# Designing a minibinder against CobU

CobU is an enzyme of cobalamin biosynthesis. The target here comes from Bacillota and may represent one domain of the protein.

Target sequence: MILIFGGAYQGKLEYALSTYKLVEKDVYHCDMESMVINFDKKIIADLEKFVLACVKEGINAKECLEDNLEKLQGKIIIFDDISQGVVPIDKTERAWREMTGRCMTYLGQQADEVIRVFCGIGNKVK

Starting binder, 63 residues: QSNMSTEEIKAELKELLAMYDKGILRLFEMPDGEATEEEREYIAMLAAMIEELMAELEARESQ

Backbone model:
């Protein structure tokens, strides 16, 4: 499993497609309206939106990832790092930020490689 | 206090990114608990400093 993270609009998906010689049809884009992940795709993108969907439904996103770790093996997982800046006043946004941080920590511990993308440039963290 | 040149900002940014990446790596090696909360707060502080310097560079390069 490879974990790719960074801020919004840093070129994470473009980096992944170019680096691993993949195309858009290899990508599943997580959706904030659905807790479903398509494990048939090589790239699982926008995982922070899956986390938000879970938070909105009162479901522990980290536990979902733990229960499905076997299906994540060999995948490329892409996260937006939403943990920055002033702590949000909105309860849902705070819960989302905290749970995304916990999920990223867990997946980073499980990953074979972790890459930070900044301004389109990948830097191997792990 | 001191006025940083564009090159000094770029050098500081490089150092902050290195510290950020090291913080992320430490987070992956930490046991679950209170220490991970403190480490995430430290990393968030570094990210905020990085954003601030990037905004300054962008402002200078747009002129």

The target site combines strand residues, including F5, V114, R116, F118 and V125, with helical residues such as K62, Q84, T105 and Q109 and loop residues such as D81. The binder faces it with two helices joined by a loop.

Every structure here, and every gain, loss or tie, is a computational estimate rather than a measurement. All changes are to the binder, and each variant is compared with the current lead, initially the starting design.

## F28->I/E51->N

How does the starting design fare with a change in each helix?

Prediction: The variant is superior by the score and becomes the lead. F28 in helix 1 packs against target T105, G108 and V114 and makes a backbone hydrogen bond to Q109. The smaller, branched I28 packs against G108, Q109 and V114, which may be a better fit. Position 51 only grazes target Q84 either way, and neither change is tested alone.

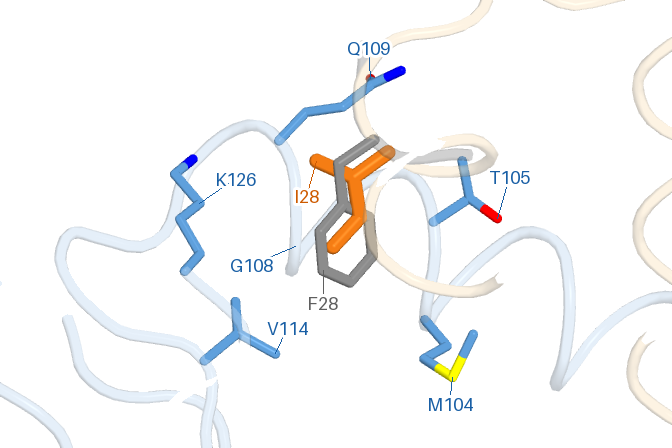
F28->I near target T105, G108, Q109 and V114, with the old side chain gray, the new one orange and target residues blue. These views use one predicted model apiece and draw its polar contacts as dashes; the text counts only contacts that most of the models share.

## L13->I/A47->G

What comes of rebranching a leucine and removing a methyl group?

Prediction: By the score, this pair is superior, and both changes are kept. L13 has no stable target contact, whereas I13 reaches target F118, plausibly adding hydrophobic burial. Position 47 in helix 2 merely shifts from brushing target S83 to brushing Q84. Binder M54 loses its contact with target C119.

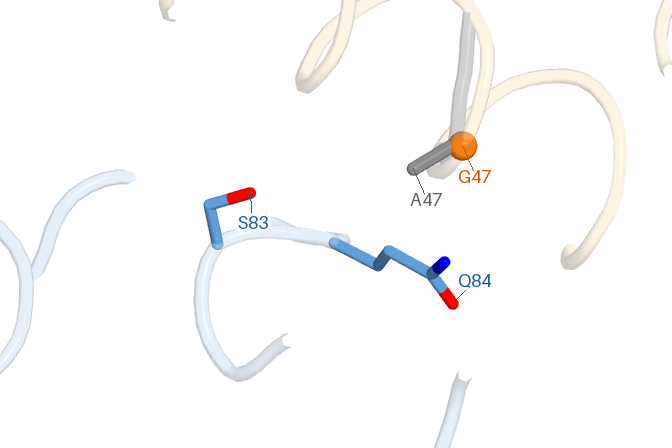
A47->G beside target S83 and Q84.

## I24->K/L27->M

How do lysine and methionine compare with two branched side chains in helix 1?

Prediction: They are inferior by the score. I24 packs against target F5, M104 and V125. K24 gains a salt bridge to D81 but loses V125, while M27 loosens the contact L27 makes with target T105. The new bridge may not repay the cost of placing a charge among nonpolar residues.

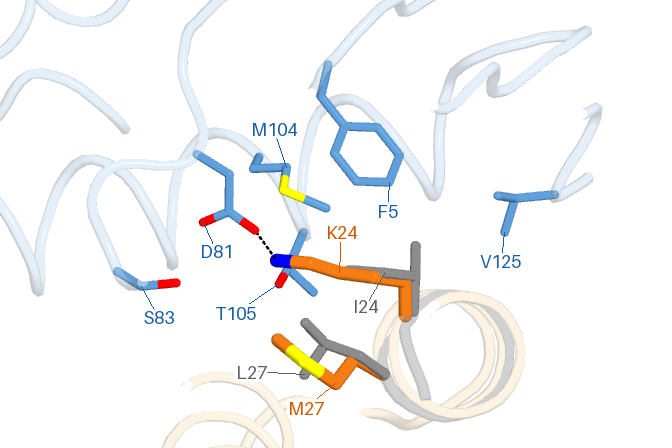
I24->K/L27->M with target F5, D81, M104, T105 and V125.

## L17->M/D32->T

What happens with methionine in helix 1 and threonine in the loop?

Prediction: The result is far inferior by the score. M17 packs against target R116 and F118, just as L17 does. T32, however, gives up the salt bridge from D32 to target K62 and finds no replacement. That is the visible loss, though the more flexible methionine may also contribute.

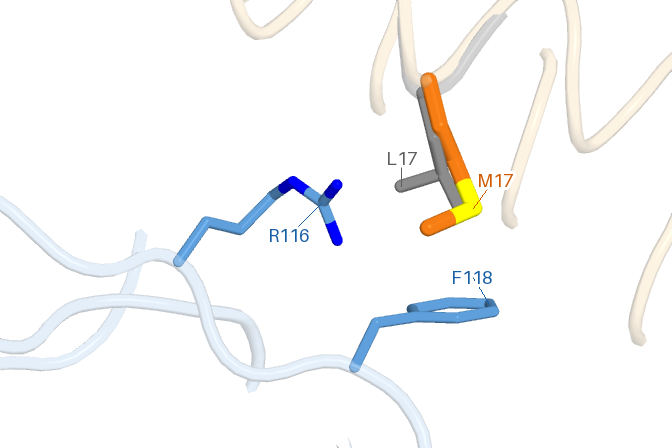
L17->M against target R116 and F118.

## I13->M/R40->Y

Where does a methionine paired with a tyrosine rank?

Prediction: It ranks as inferior by the score. M13 only skims target F118, where I13 packs. In helix 2, Y40 preserves the contact R40 makes with target G101 and its hydrogen bond to T105, and adds packing on T105. Looser contact with F118 could explain the decline, as could removing a positive charge while binder D32 comes close to target E66.

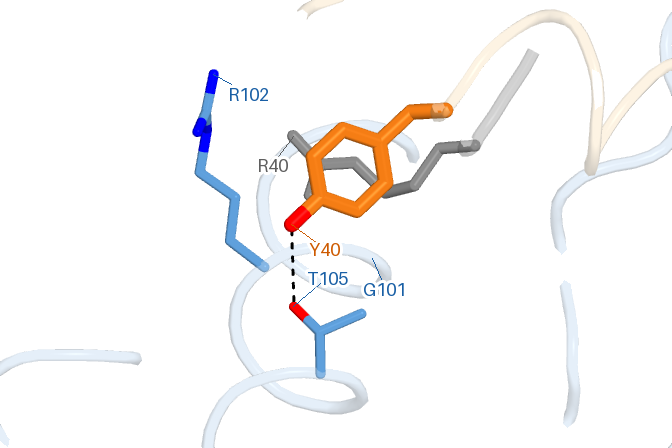
R40->Y near target G101, R102 and T105.

## L27->F/I28->V

What follows when one residue grows and its neighbor shrinks?

Prediction: The score marks this variant as far inferior, and it cannot be placed reliably on the target. In the lead, L27 rests on target T105, and I28 fits against G108, Q109 and V114. Phenylalanine might crowd the first spot or valine underfill the second, but no dependable contacts are available to tell.

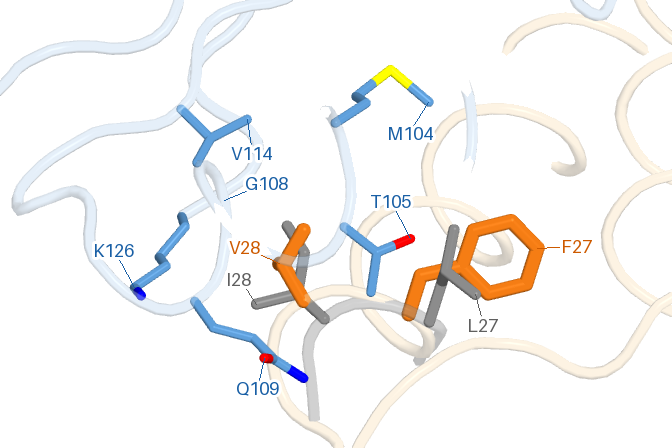
L27->F/I28->V with target T105, G108, Q109 and V114.

## Y20->R/I28->L/M30->Q

How does the lead respond to three changes in helix 1?

Prediction: The variant is inferior by the score. Y20 packs against target F5 and R116 and hydrogen-bonds to D81. R20 forms a salt bridge with D81 and touches Q84, but abandons both original packing partners. L28 trades target Q109, including a backbone hydrogen bond, for T105, while Q30 retains the backbone bond of M30 to Q109. Losing the ring or the isoleucine's shape could each be costly.

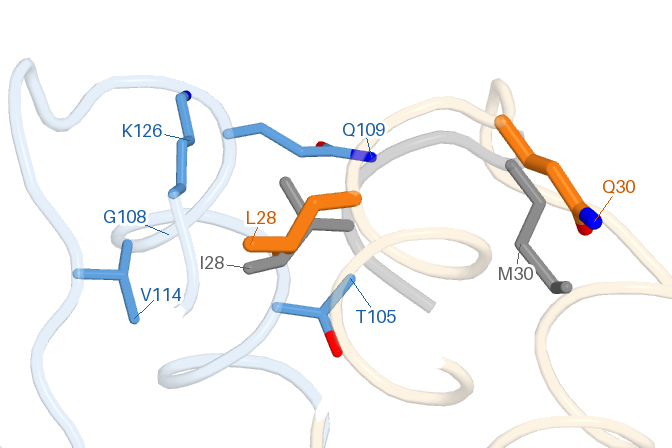
I28->L/M30->Q near target T105, G108, Q109 and V114.

## D32->N/I50->N

What is the effect of asparagine in both the loop and helix 2?

Prediction: By the score, the pair is inferior. N32 resembles aspartate in shape but lacks its charge, and the salt bridge to target K62 disappears, as it does with threonine. N50 still meets target F118, though a polar amide probably suits that ring less than isoleucine does.

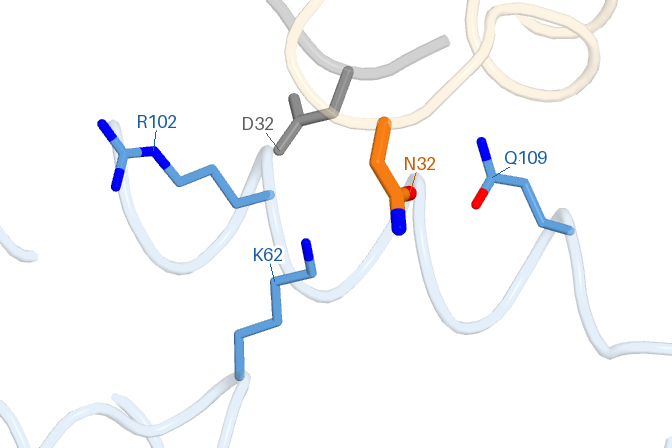
D32->N with target K62, R102 and Q109.

## I28->E/R40->F/I43->V

How does the binder fare with an acid in helix 1 and two changes in helix 2?

Prediction: It is far inferior by the score, with no trustworthy binding arrangement. E28 would put a charge where isoleucine packs against target G108, Q109 and V114, and F40 cannot make arginine's side-chain hydrogen bond to target T105. I43 has no lasting target contact to lose. Burying the acid is one plausible cause.

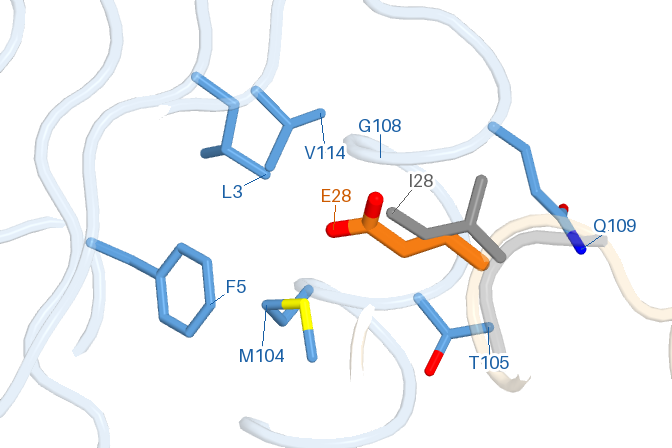
I28->E near target G108, Q109 and V114, with the variant overlaid on the earlier design's pose.

## S2->I/P31->G/I50->A

What results from changing the N-terminus, the loop and helix 2 together?

Prediction: This combination is superior by the score, and all three changes carry forward. Position 2 stays off the target, G31 lightly touches target T105 and Q109 where proline has no stable contact, and A50 still packs against target F118. New hydrogen bonds join binder Y20, R40 and N51 to target Q84, the G101 backbone and Q10, respectively. A freer loop or smaller side chain may let the helices settle differently.

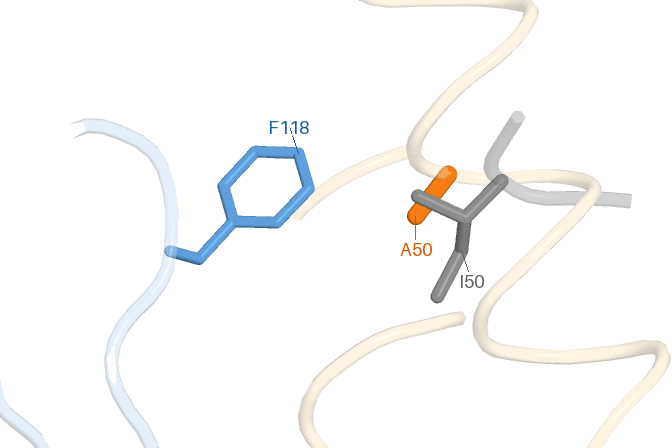
I50->A beside target F118.

## Y20->F/L25->A/G31->D

What happens when two helix 1 side chains are trimmed and the loop gains an acid?

Prediction: The variant proves inferior by the score. F20 keeps its packing on target F5 and R116 but lacks the hydroxyl that bonds to D81 and Q84. A25 loses leucine's light contact with target K126, and D31 only brushes Q109. Binder D21 also stops packing against target R116. These contacts do not single out a cause.

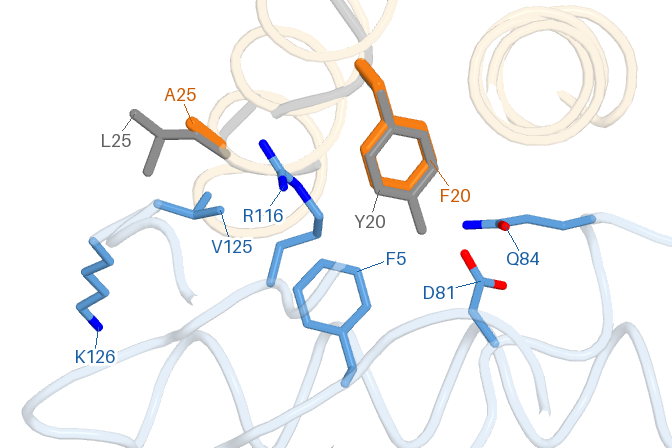
Y20->F/L25->A with target F5, D81, Q84, R116, V125 and K126.

## Y20->F/M54->Q

How does the same phenylalanine fare alongside glutamine in helix 2?

Prediction: This pairing is superior by the score and becomes the current lead. F20 again keeps target F5 and R116 while losing the hydrogen bonds, and Q54 packs against target F118 and C119 as methionine does. Binder R40 loses hydrogen bonds too, so the contacts leave the gain unexplained. The hydroxyl appears dispensable here, suggesting that L25->A or G31->D contributes to the previous decline.

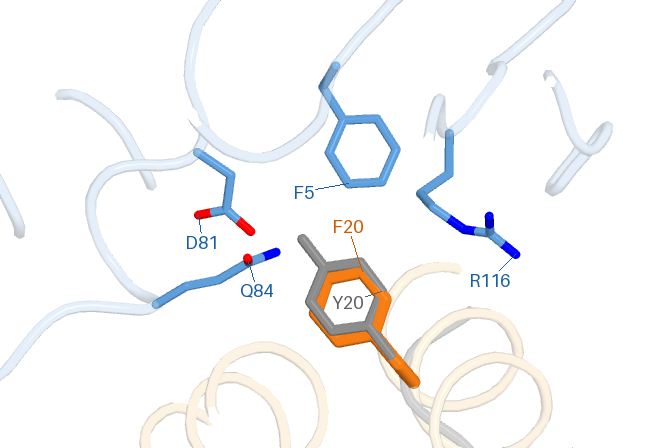
Y20->F near target F5, D81, Q84 and R116.

## I24->E/E41->R

What comes of adding an acid to helix 1 and reversing a charge in helix 2?

Prediction: By the score, the variant is far inferior, and its position on the target is uncertain. E24 would bring a charge into the nonpolar patch of target F5, M104 and V125, as lysine does earlier. R41 replaces the salt-bridge partner of target R97 with a like charge. Either could disrupt the interface.

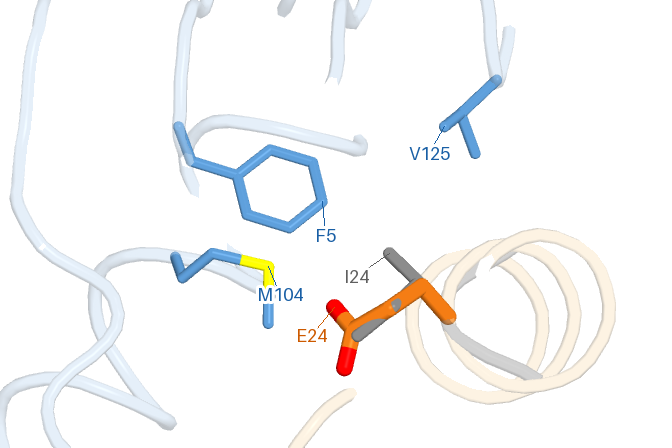
I24->E near target F5, M104 and V125, with the variant overlaid on the earlier design's pose.

## I28->E/Q54->E

How does a glutamate in each helix compare with the lead?

Prediction: It is far inferior by the score and yields no reliable pose. The lead packs I28 near target V114 and Q54 against target F118 and C119, and neither spot offers an obvious partner for an acid. Both variants carrying E28 lack a dependable pose, which casts suspicion on that change without isolating it.

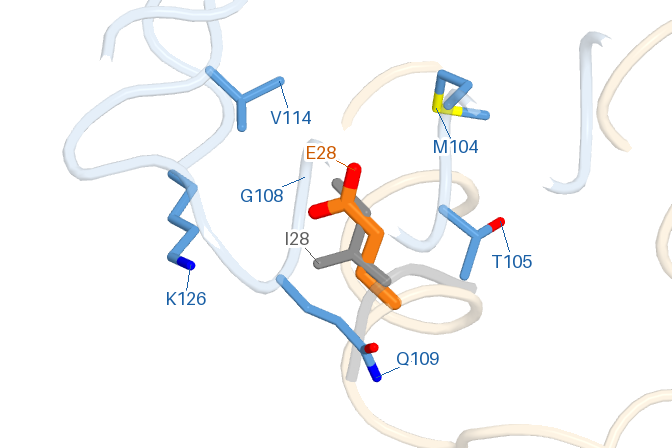
I28->E near target G108, Q109 and V114, with the variant superimposed on the earlier design's pose.

## F20->V/G47->L

What happens when bulk moves from helix 1 to helix 2?

Prediction: The outcome is far inferior by the score. V20 loses the ring's contacts with target F5 and R116. L47 packs against target Q84, which glycine barely reaches, but binder A48 loses that contact and binder E41 loses its bridge to target R97. Valine may be too short, and leucine may push helix 2 out of place.

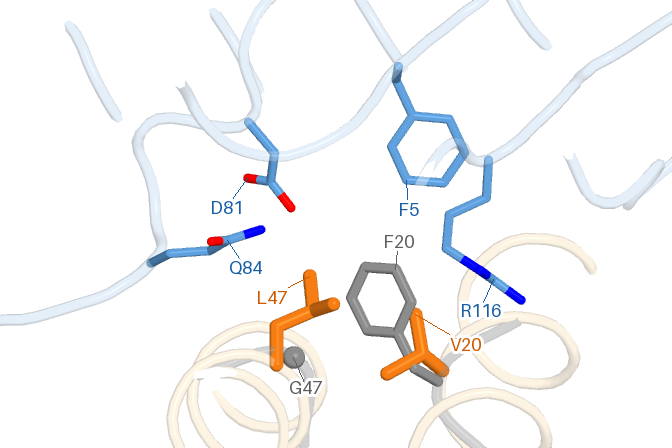
F20->V/G47->L with target F5, D81, Q84 and R116.

## L17->E/Q54->I

How does the binder respond to an acid in helix 1 and isoleucine in helix 2?

Prediction: The score puts it as far inferior. E17 gains a salt bridge to target R116 but loses leucine's packing on F118, and binder I13 and A50 lose F118 as well. I54 keeps that ring but lets go of target C119. The bridge seems a poor exchange for hydrophobic coverage of F118.

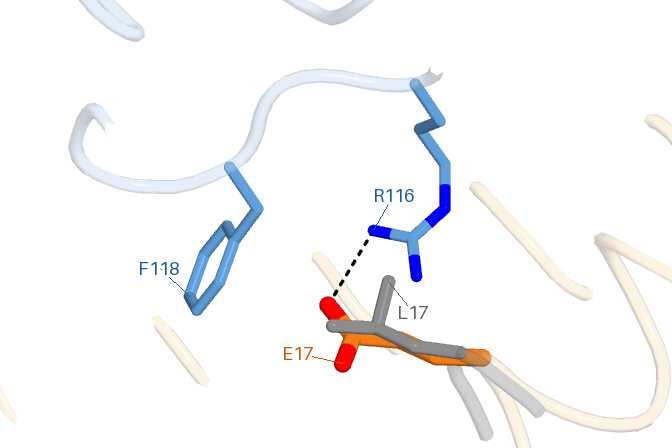
L17->E beside target R116 and F118.

## L17->V/E41->R

Where does a shorter branched residue combined with a charge reversal stand?

Prediction: This variant is far inferior by the score. V17 touches target F118 but no longer reaches R116. R41 loses the salt bridge to target R97 and packs against V87 instead. Binder I24 also loses target V125, and A48 and N51 lose target Q84, suggesting that both helices sit less well.

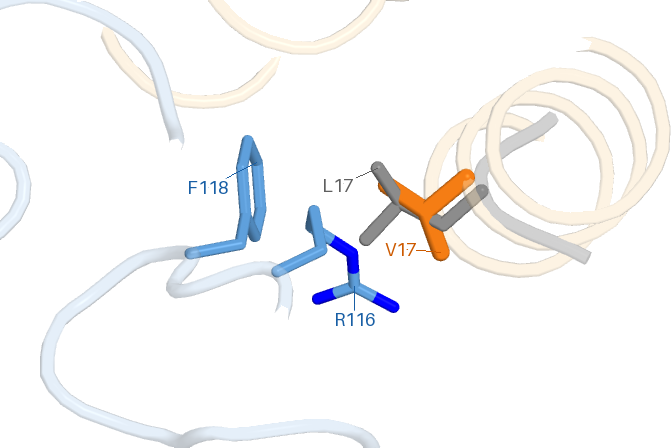
L17->V beside target R116 and F118.

## The final design

The best design overall is the lead formed by Y20->F/M54->Q, which also carries S2->I/L13->I/F28->I/P31->G/A47->G/I50->A/E51->N. It is far superior to the start by the score, and its interface is predicted with confidence.

Final sequence: QINMSTEEIKAEIKELLAMFDKGILRLIEMGDGEATEEEREYIAMLGAMANELQAELEARESQ

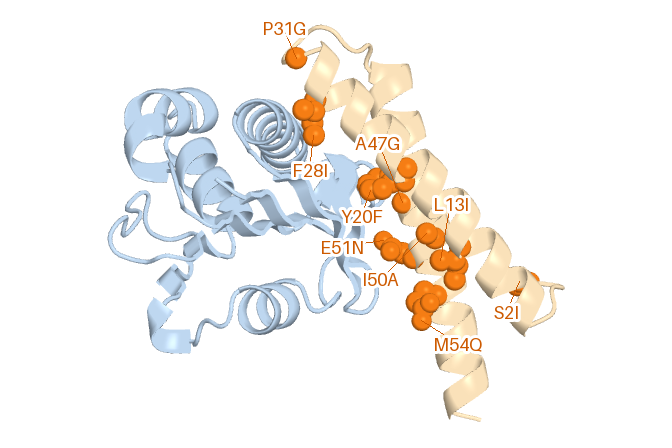
The whole final complex, with the target pale blue, the binder pale orange and side chains that differ from the start as orange spheres.

## What CobU wants from a binder

The predictions favor a nonpolar face on helix 1: I13 and L17 on target F118, an aromatic ring at 20 on target F5 and R116, I24 on target F5, M104 and V125, and I28 on target G108, Q109 and V114. Helix 2 completes the cover of F118 with A50 and Q54, and meets target S83 and Q84 with small A44 and A48 and a hydrogen bond from N51.

Acids are favored opposite the target's basic residues: binder D21 at R116, D32 at K62 and R102, and E41 at R97.

Because changes come in groups, individual preferences remain inferences. The predictions argue against charges at binder positions 17, 20, 24 and 28, even when they form a salt bridge. They also disfavor valine at 17, 20 or 28, bulk at 47, and removing the acids at 32 and 41.